The target is a ketopantoate reductase C-terminal domain-containing protein from Pseudomonas.

Target sequence: MTQDIAGSQRHPPSNFAKTPIDEMGLPPHLLNELQVQLDKIHTDATHEMLVHDLIYAKGLLRGLEVGKVLPTSQCLNLLELIENAYVNRDAQLRHGTV

Starting nanobody, numbered sequentially along the chain: QVQLVESGGRLVQTGGSLRLSCAASGDTSSIFLTGWFRQAPGKEREFVAAIGRNLGNTYYADSVAGRFTISRDNAKNTVALQMNSLKPEDTAIYYCAAYAPRGFLPPLQYWGQGTQVTVSS

Here is the predicted structure of the unmutated complex.
């Protein structure tokens, strides 16, 4: 799975989504925290953990948006990355028998 | 409410090509990811390809990478799957799927009714 972004889209694996988060110009502290949240979502072992980590990540992003820490357009792009990571991991967990 | 209608499935020979289309209608403004799954008789439904709305990222299952290309036509609100170098193993019902945010909850998932692709030897 995978895929691919920005011109390297043809060979991502069945897993996901190499995200371009480190190319978005985020302040270093936010980049680190958001990458941690995406990594959790990519590796959650159960659906219950995945849902909790999704909600946490969305809550963090909503706070960044409301506090105007990031522009709305970046927040929308980050939301897409978070949601895509969830959809991908949810599909992996269903194929792996739970 | 979102409605998805697939089209383009038919019988083709091994090595042939086929283009599927998925038209979305209804409350489509919040859809963030649209893609394709397939299900052969007696097998589990499996992911094929997907495309994100804002970033345009594309995702492919290993079994189709390099042979299938997903694309989006924003003007027509459609997503297409170009399938080349078709093999009998690609025979399946192909379903369009779309995902929309649901606040902090997992996204809503919508499915079309499916279109049959049959690849003969």

All structures and binding effects described here are computational predictions, and none was measured.

## Variant 1: R102M

In the R102M variant, predicted recognition of the target was about equal to that of the parent, the best design so far and here the starting nanobody. Neither arginine nor methionine at this CDR3 position made a lasting contact. The binder shifted, bringing its Phe47 against target Ala91 and its Tyr59 against target Ile5, to no net benefit. The parent was kept.

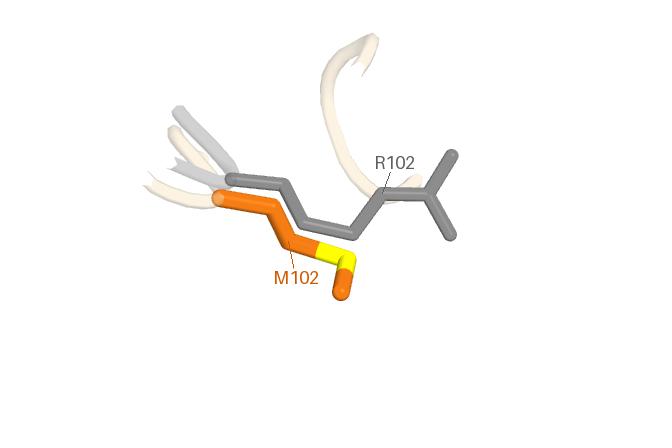
R102M, with no target residue near enough to draw; in the close-ups the old side chain is gray, the new one orange and target residues blue. Throughout, dashed lines are the polar contacts of just the one model drawn; the discussion ignores those that don't recur across predictions.

## Variant 2: P107V

Compared with the parent, P107V produced far looser predicted binding. Pro107 in CDR3 had rested against target Tyr86, and with valine the complex could not be modelled reliably. Proline both restrains the backbone and offers a ring that sits well on an aromatic face, and either property may have been missed. The mutation was dropped.

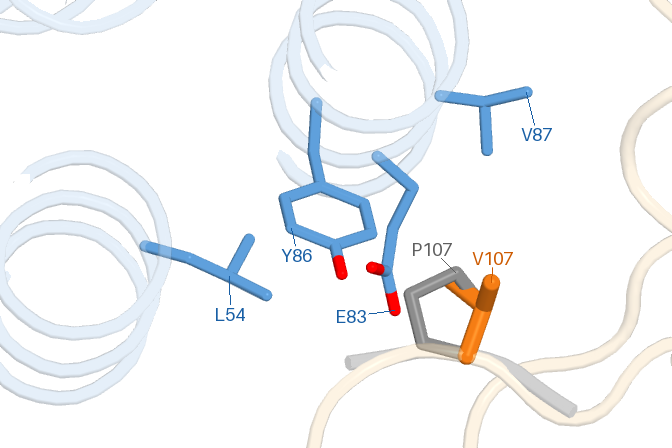
P107V with target Leu54, Glu83, Tyr86 and Val87.

## Variant 3: P107M

Introducing P107M brought a steep decline in predicted binding, and it too was discarded. The longer, more flexible side chain left the binder without a dependable placement. With two differently shaped nonpolar replacements failing, the site beside target Tyr86 seemed to need more than hydrophobicity.

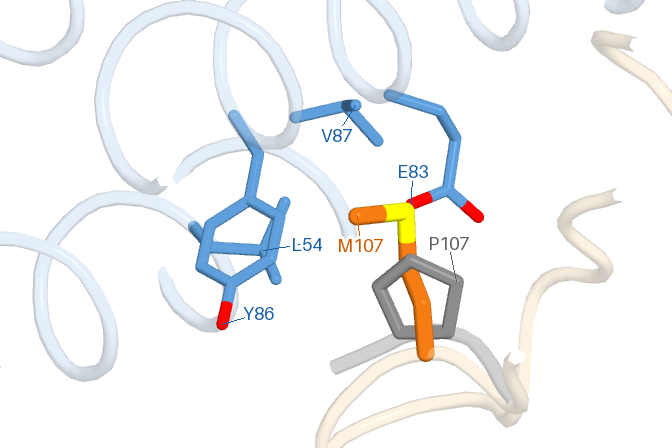
P107M, laid onto the parent's pose, with target Leu54, Glu83, Tyr86 and Val87.

## Variant 4: G52R/N54D

The predicted consequence of G52R/N54D was greatly weakened binding. In the parent's CDR2, Gly52 had only grazed target Glu80, while Asn54 lay against it and shared a backbone hydrogen bond with it. The variant gave no trustworthy model and was dropped. Aspartate might have been repelled by the glutamate, or arginine might have been too long, but the two effects could not be separated.

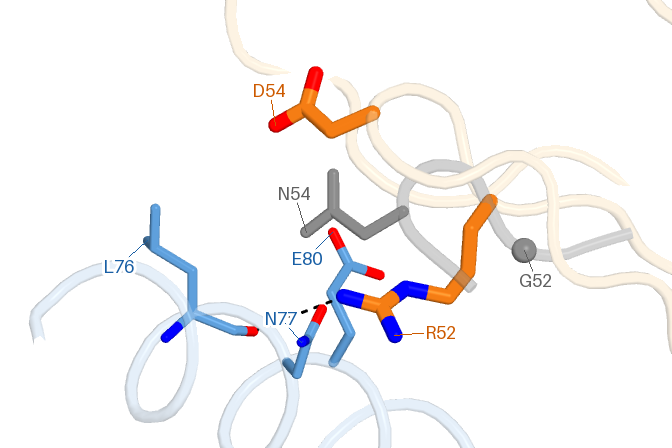
G52R/N54D with target Leu76, Asn77 and Glu80.

## Variant 5: F32K

Computed against the parent, F32K was strongly negative for binding. Phe32 in CDR1 had covered target Glu83 and Val87, and with lysine no convincing complex emerged. Although lysine could in principle pair with the glutamate, the broad nonpolar ring apparently mattered more. Phenylalanine stayed.

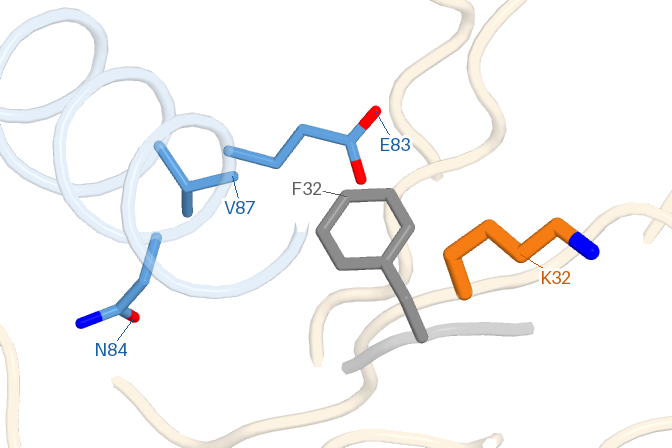
F32K with target Glu83, Asn84 and Val87.

## Variant 6: G56R

With G56R, predicted recognition was poorer than in the parent, which was retained. Arginine at this CDR2 position merely brushed target Glu80, as glycine had, and formed no salt bridge. The binder moved and its Phe47 met target Ala91. The contacts did not explain the decline, though the loop may have needed glycine's backbone freedom.

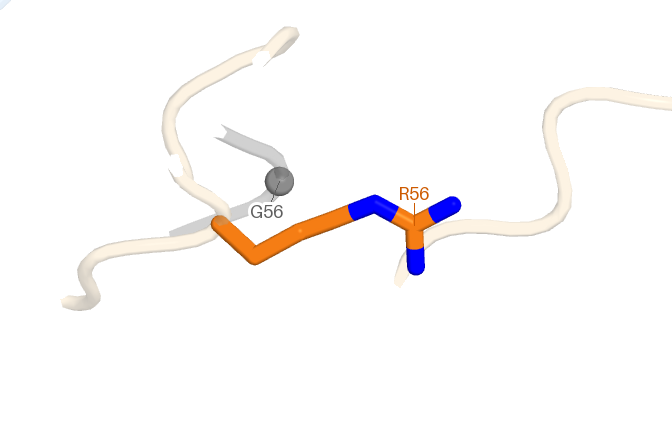
G56R, with no target residue close enough to show.

## Variant 7: S30R/G52L

Relative to the parent, S30R/G52L produced tighter predicted binding. Position 30 in CDR1 had no persistent contact as either serine or arginine. Leu52, however, lay against target Glu80 and Asn84, where glycine had hardly reached Glu80, and in the adjusted pose the binder's Phe32 also met Glu80. Leucine filling a gap along the helix is the likelier explanation, but neither mutation was tested alone. Both went forward in the new parent.

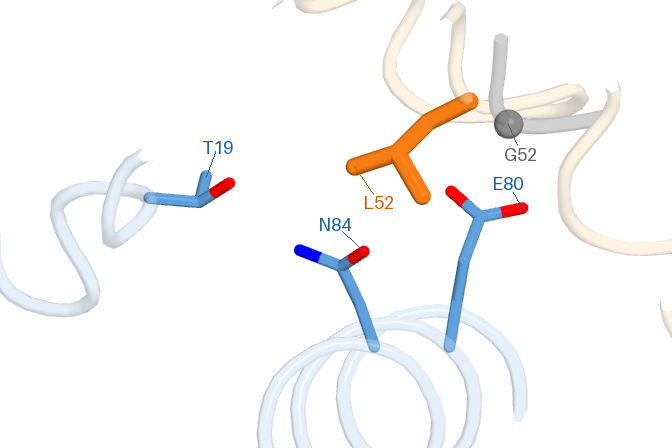
G52L with target Thr19, Glu80 and Asn84.

## Variant 8: P101K

Introducing P101K improved predicted binding, and this variant became the parent. Pro101 in CDR3 had made only glancing contact with target Glu83. After the binder resettled, lysine lay along both Glu83 and target Leu79. Its hydrocarbon stem plausibly suited the leucine and its charge the acidic surroundings, although no salt bridge was seen.

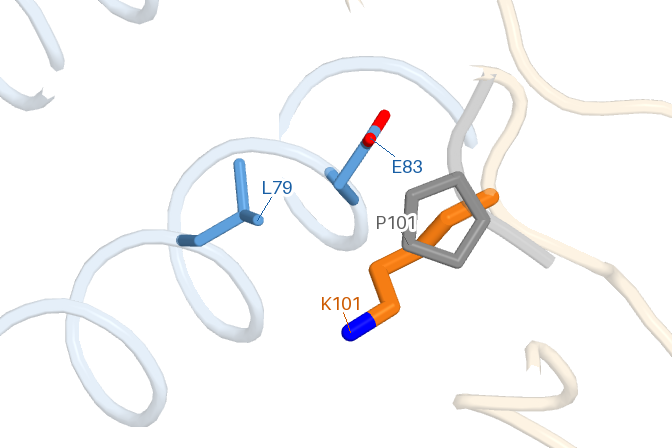
P101K with target Leu79 and Glu83.

## Variant 9: F32W/L33F

The computed consequence of F32W/L33F was severely weakened binding. In the parent's CDR1, Phe32 had spanned target Glu80, Glu83 and Val87, with Leu33 also leaning on Val87. Enlarging both left the docking uncertain, perhaps by crowding the helix, though neither mutation could be blamed individually. The pair was set aside.

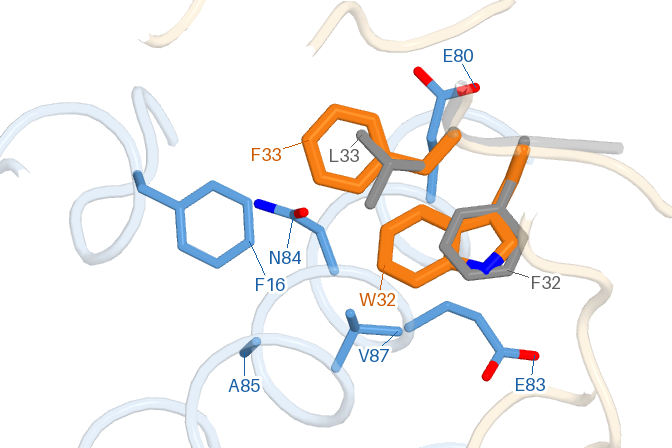
F32W/L33F, overlaid on the parent's pose, with target Phe16, Glu80, Glu83, Asn84 and Val87.

## Variant 10: L52H/F104Y

Against the parent, L52H/F104Y was computed to be strongly unfavorable for binding and was not kept. His52 touched the same target residues as leucine, Glu80 and Asn84. In CDR3, Tyr104 lay against target Lys58 and Arg62, whereas the parent's phenylalanine had only skimmed Ile55 and Lys58. As the binder moved, its Leu55 gained packing against Glu80 and its Asn54 lost it.

These changes hardly accounted for so large a drop. Both replacements were more polar, and burying either without a hydrogen-bond partner could have been costly.

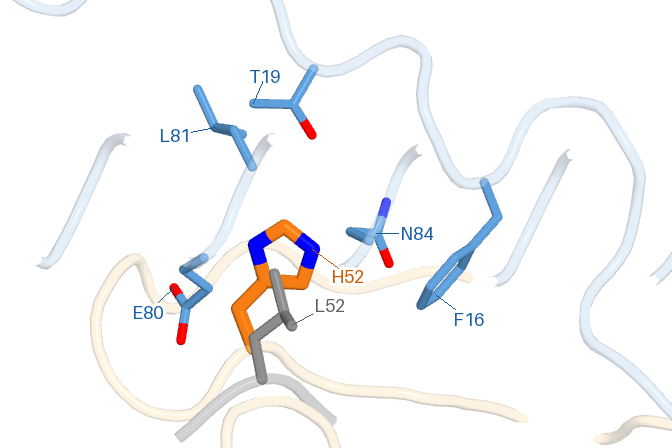
L52H with target Phe16, Thr19, Glu80, Leu81 and Asn84.

## Variant 11: L55N/Y99K

In the L55N/Y99K variant, predicted recognition was far poorer than in the parent. Leu55 in CDR2 had nestled against target Asn77 and Leu81, with a backbone hydrogen bond to Glu80, and Tyr99 in CDR3 had covered target Val87. No reliable binding mode remained. Each mutation put a polar group against a nonpolar target side chain, so either could have been responsible, and both were dropped.

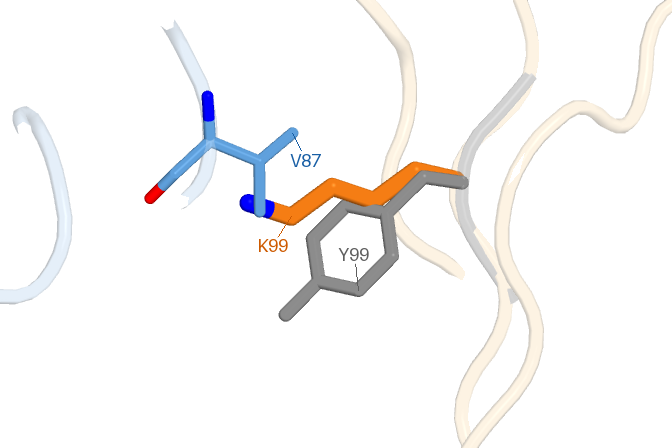
Y99K, placed on the parent's pose, with target Val87.

## Variant 12: F32Y

F32Y produced much looser predicted binding than the parent and was discarded. Adding just a hydroxyl to the ring that covered target Glu80, Glu83 and Val87 left the model without a well-defined complex. Together with the lysine and tryptophan variants, this suggested a snug site with little tolerance for extra size or polarity.

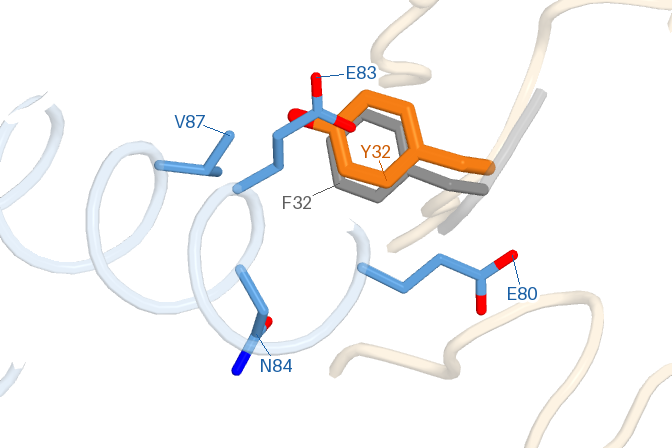
F32Y with target Glu80, Glu83, Asn84 and Val87.

## Variant 13: L33K

Introducing L33K gave an improvement in predicted binding. Leu33 had rested on target Val87, whereas lysine lay along target Asn84 and hydrogen-bonded to both Asn84 and Asn88. The binder also shifted so that its Pro107 reached Val87. A slender, flexible donor apparently suited these asparagines, offering bonds that neither leucine nor the earlier phenylalanine could make. This variant became the parent.

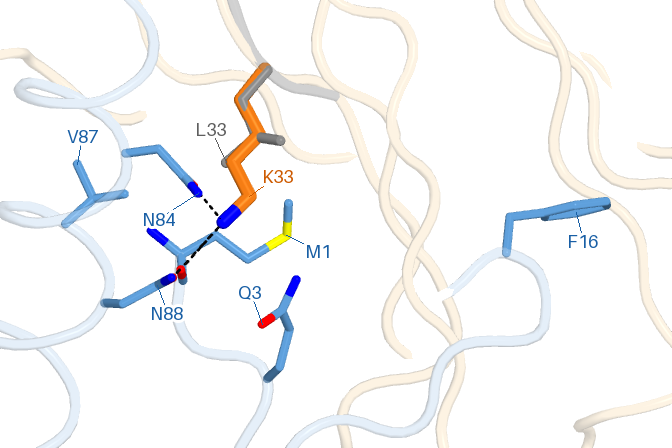
L33K with target residues including Phe16, Asn84, Val87 and Asn88.

## Variant 14: R53Y

The predicted consequence of R53Y was essentially preserved binding. Arg53 in CDR2 had been only marginally in touch with target Glu80, and with tyrosine there a backbone hydrogen bond to Glu80 appeared. The accompanying movement drew the binder's Pro107 away from target Val87, possibly cancelling any gain. The parent was retained.

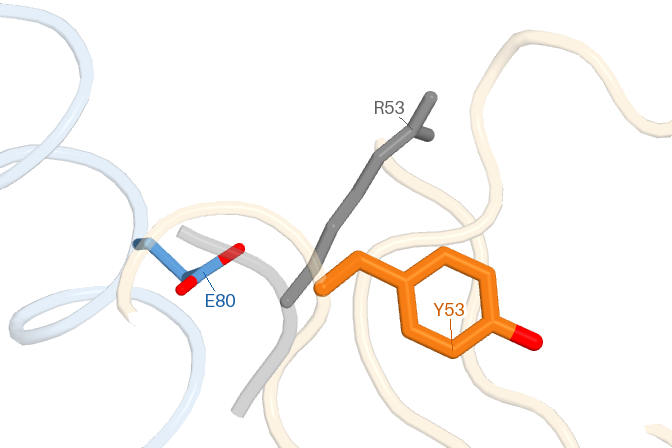
R53Y with target Glu80.

## Variant 15: G103A

Computed against the parent, G103A was flat for binding and was not carried forward. Gly103 in CDR3 had made a backbone hydrogen bond to target Lys58, which alanine scarcely contacted. The backbone of the binder's Arg102 took over that bond, and its Tyr59 bonded to target Asn84, while Pro106 and Pro107 lost contact with target Leu54 and Val87, respectively. The gains and losses appeared to balance.

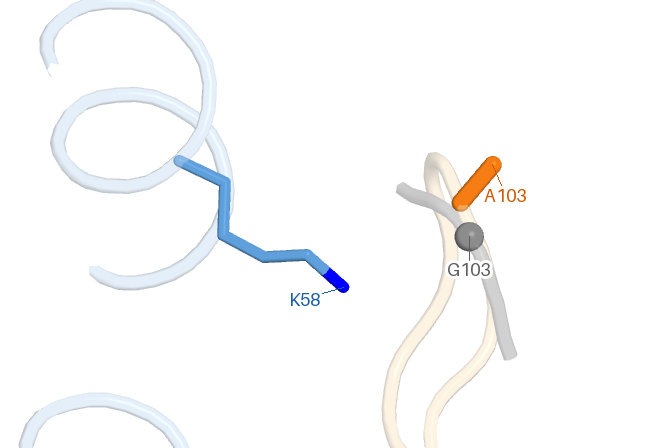
G103A with target Lys58.

## Variant 16: T34V

With T34V, predicted recognition was about the same as in the parent, which was kept. Neither threonine nor the similarly shaped valine at this CDR1 position engaged the target consistently, so trading a hydroxyl for a methyl probably changed little at the interface.

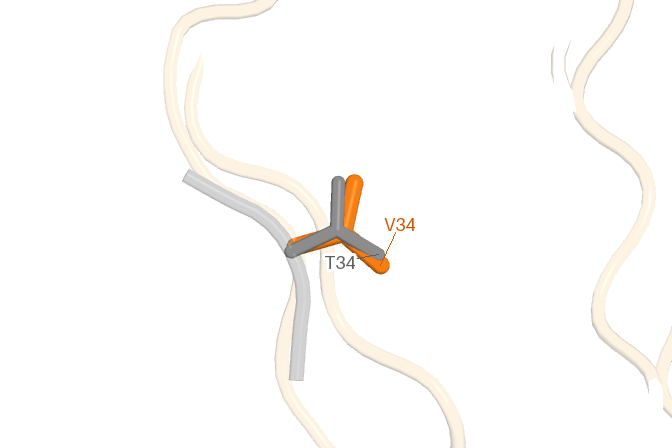
T34V, with no target residue within drawing distance.

## What the target wants

The best design was variant 13, carrying S30R/L33K/G52L/P101K. It had a confidently modelled interface and was predicted to bind far better than the starting nanobody.

Final sequence: QVQLVESGGRLVQTGGSLRLSCAASGDTSRIFKTGWFRQAPGKEREFVAAILRNLGNTYYADSVAGRFTISRDNAKNTVALQMNSLKPEDTAIYYCAAYAKRGFLPPLQYWGQGTQVTVSS

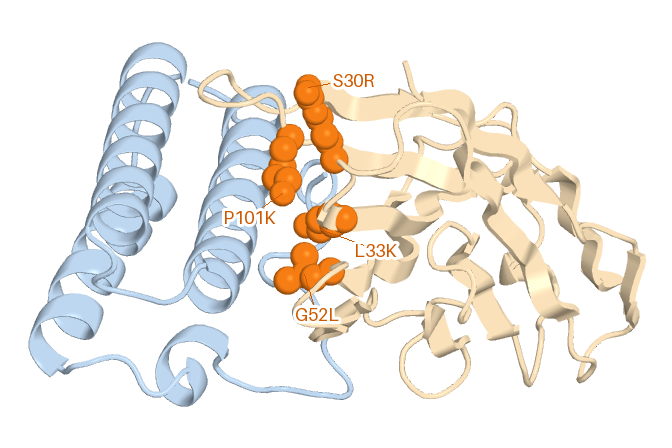
The whole final complex, with the target pale blue, the binder pale orange and side chains that differ from the start as orange spheres.

The predictions favored close coverage of the target helix running from Asn77 to Asn88. On the binder, that meant phenylalanine at 32 over Glu80 and Glu83, and lysines at 33, to bond with Asn84 and Asn88, and at 101, to lie along Leu79 and Glu83. The favored design also had leucines at 52 and 55, Asn54 against Glu80 and Tyr99 over Val87, although these were only ever changed in paired mutations.

A second patch engaged the rest of CDR3. The binder's Gly103 and Leu105 made backbone hydrogen bonds to target Lys58, and its Phe104 lay against Lys58 and Arg62. Pro106 met target Val51, Leu54 and Tyr86, while position 107 favored proline against Tyr86 and Val87. Framework Phe47 added contact with target Gln3 and Ile5.

The predictions argued against replacing the binder's Phe32 or Pro107, against arginine at 56 and, less certainly, against more polar residues at 52, 55, 99 and 104. The substitutions tried at 34, 53, 102 and 103 made little difference. Positive charge alone was not enough for this acidic helix: it was favored where the side chain could lie along the surface or reach a hydrogen-bond partner while the core contacts stayed intact.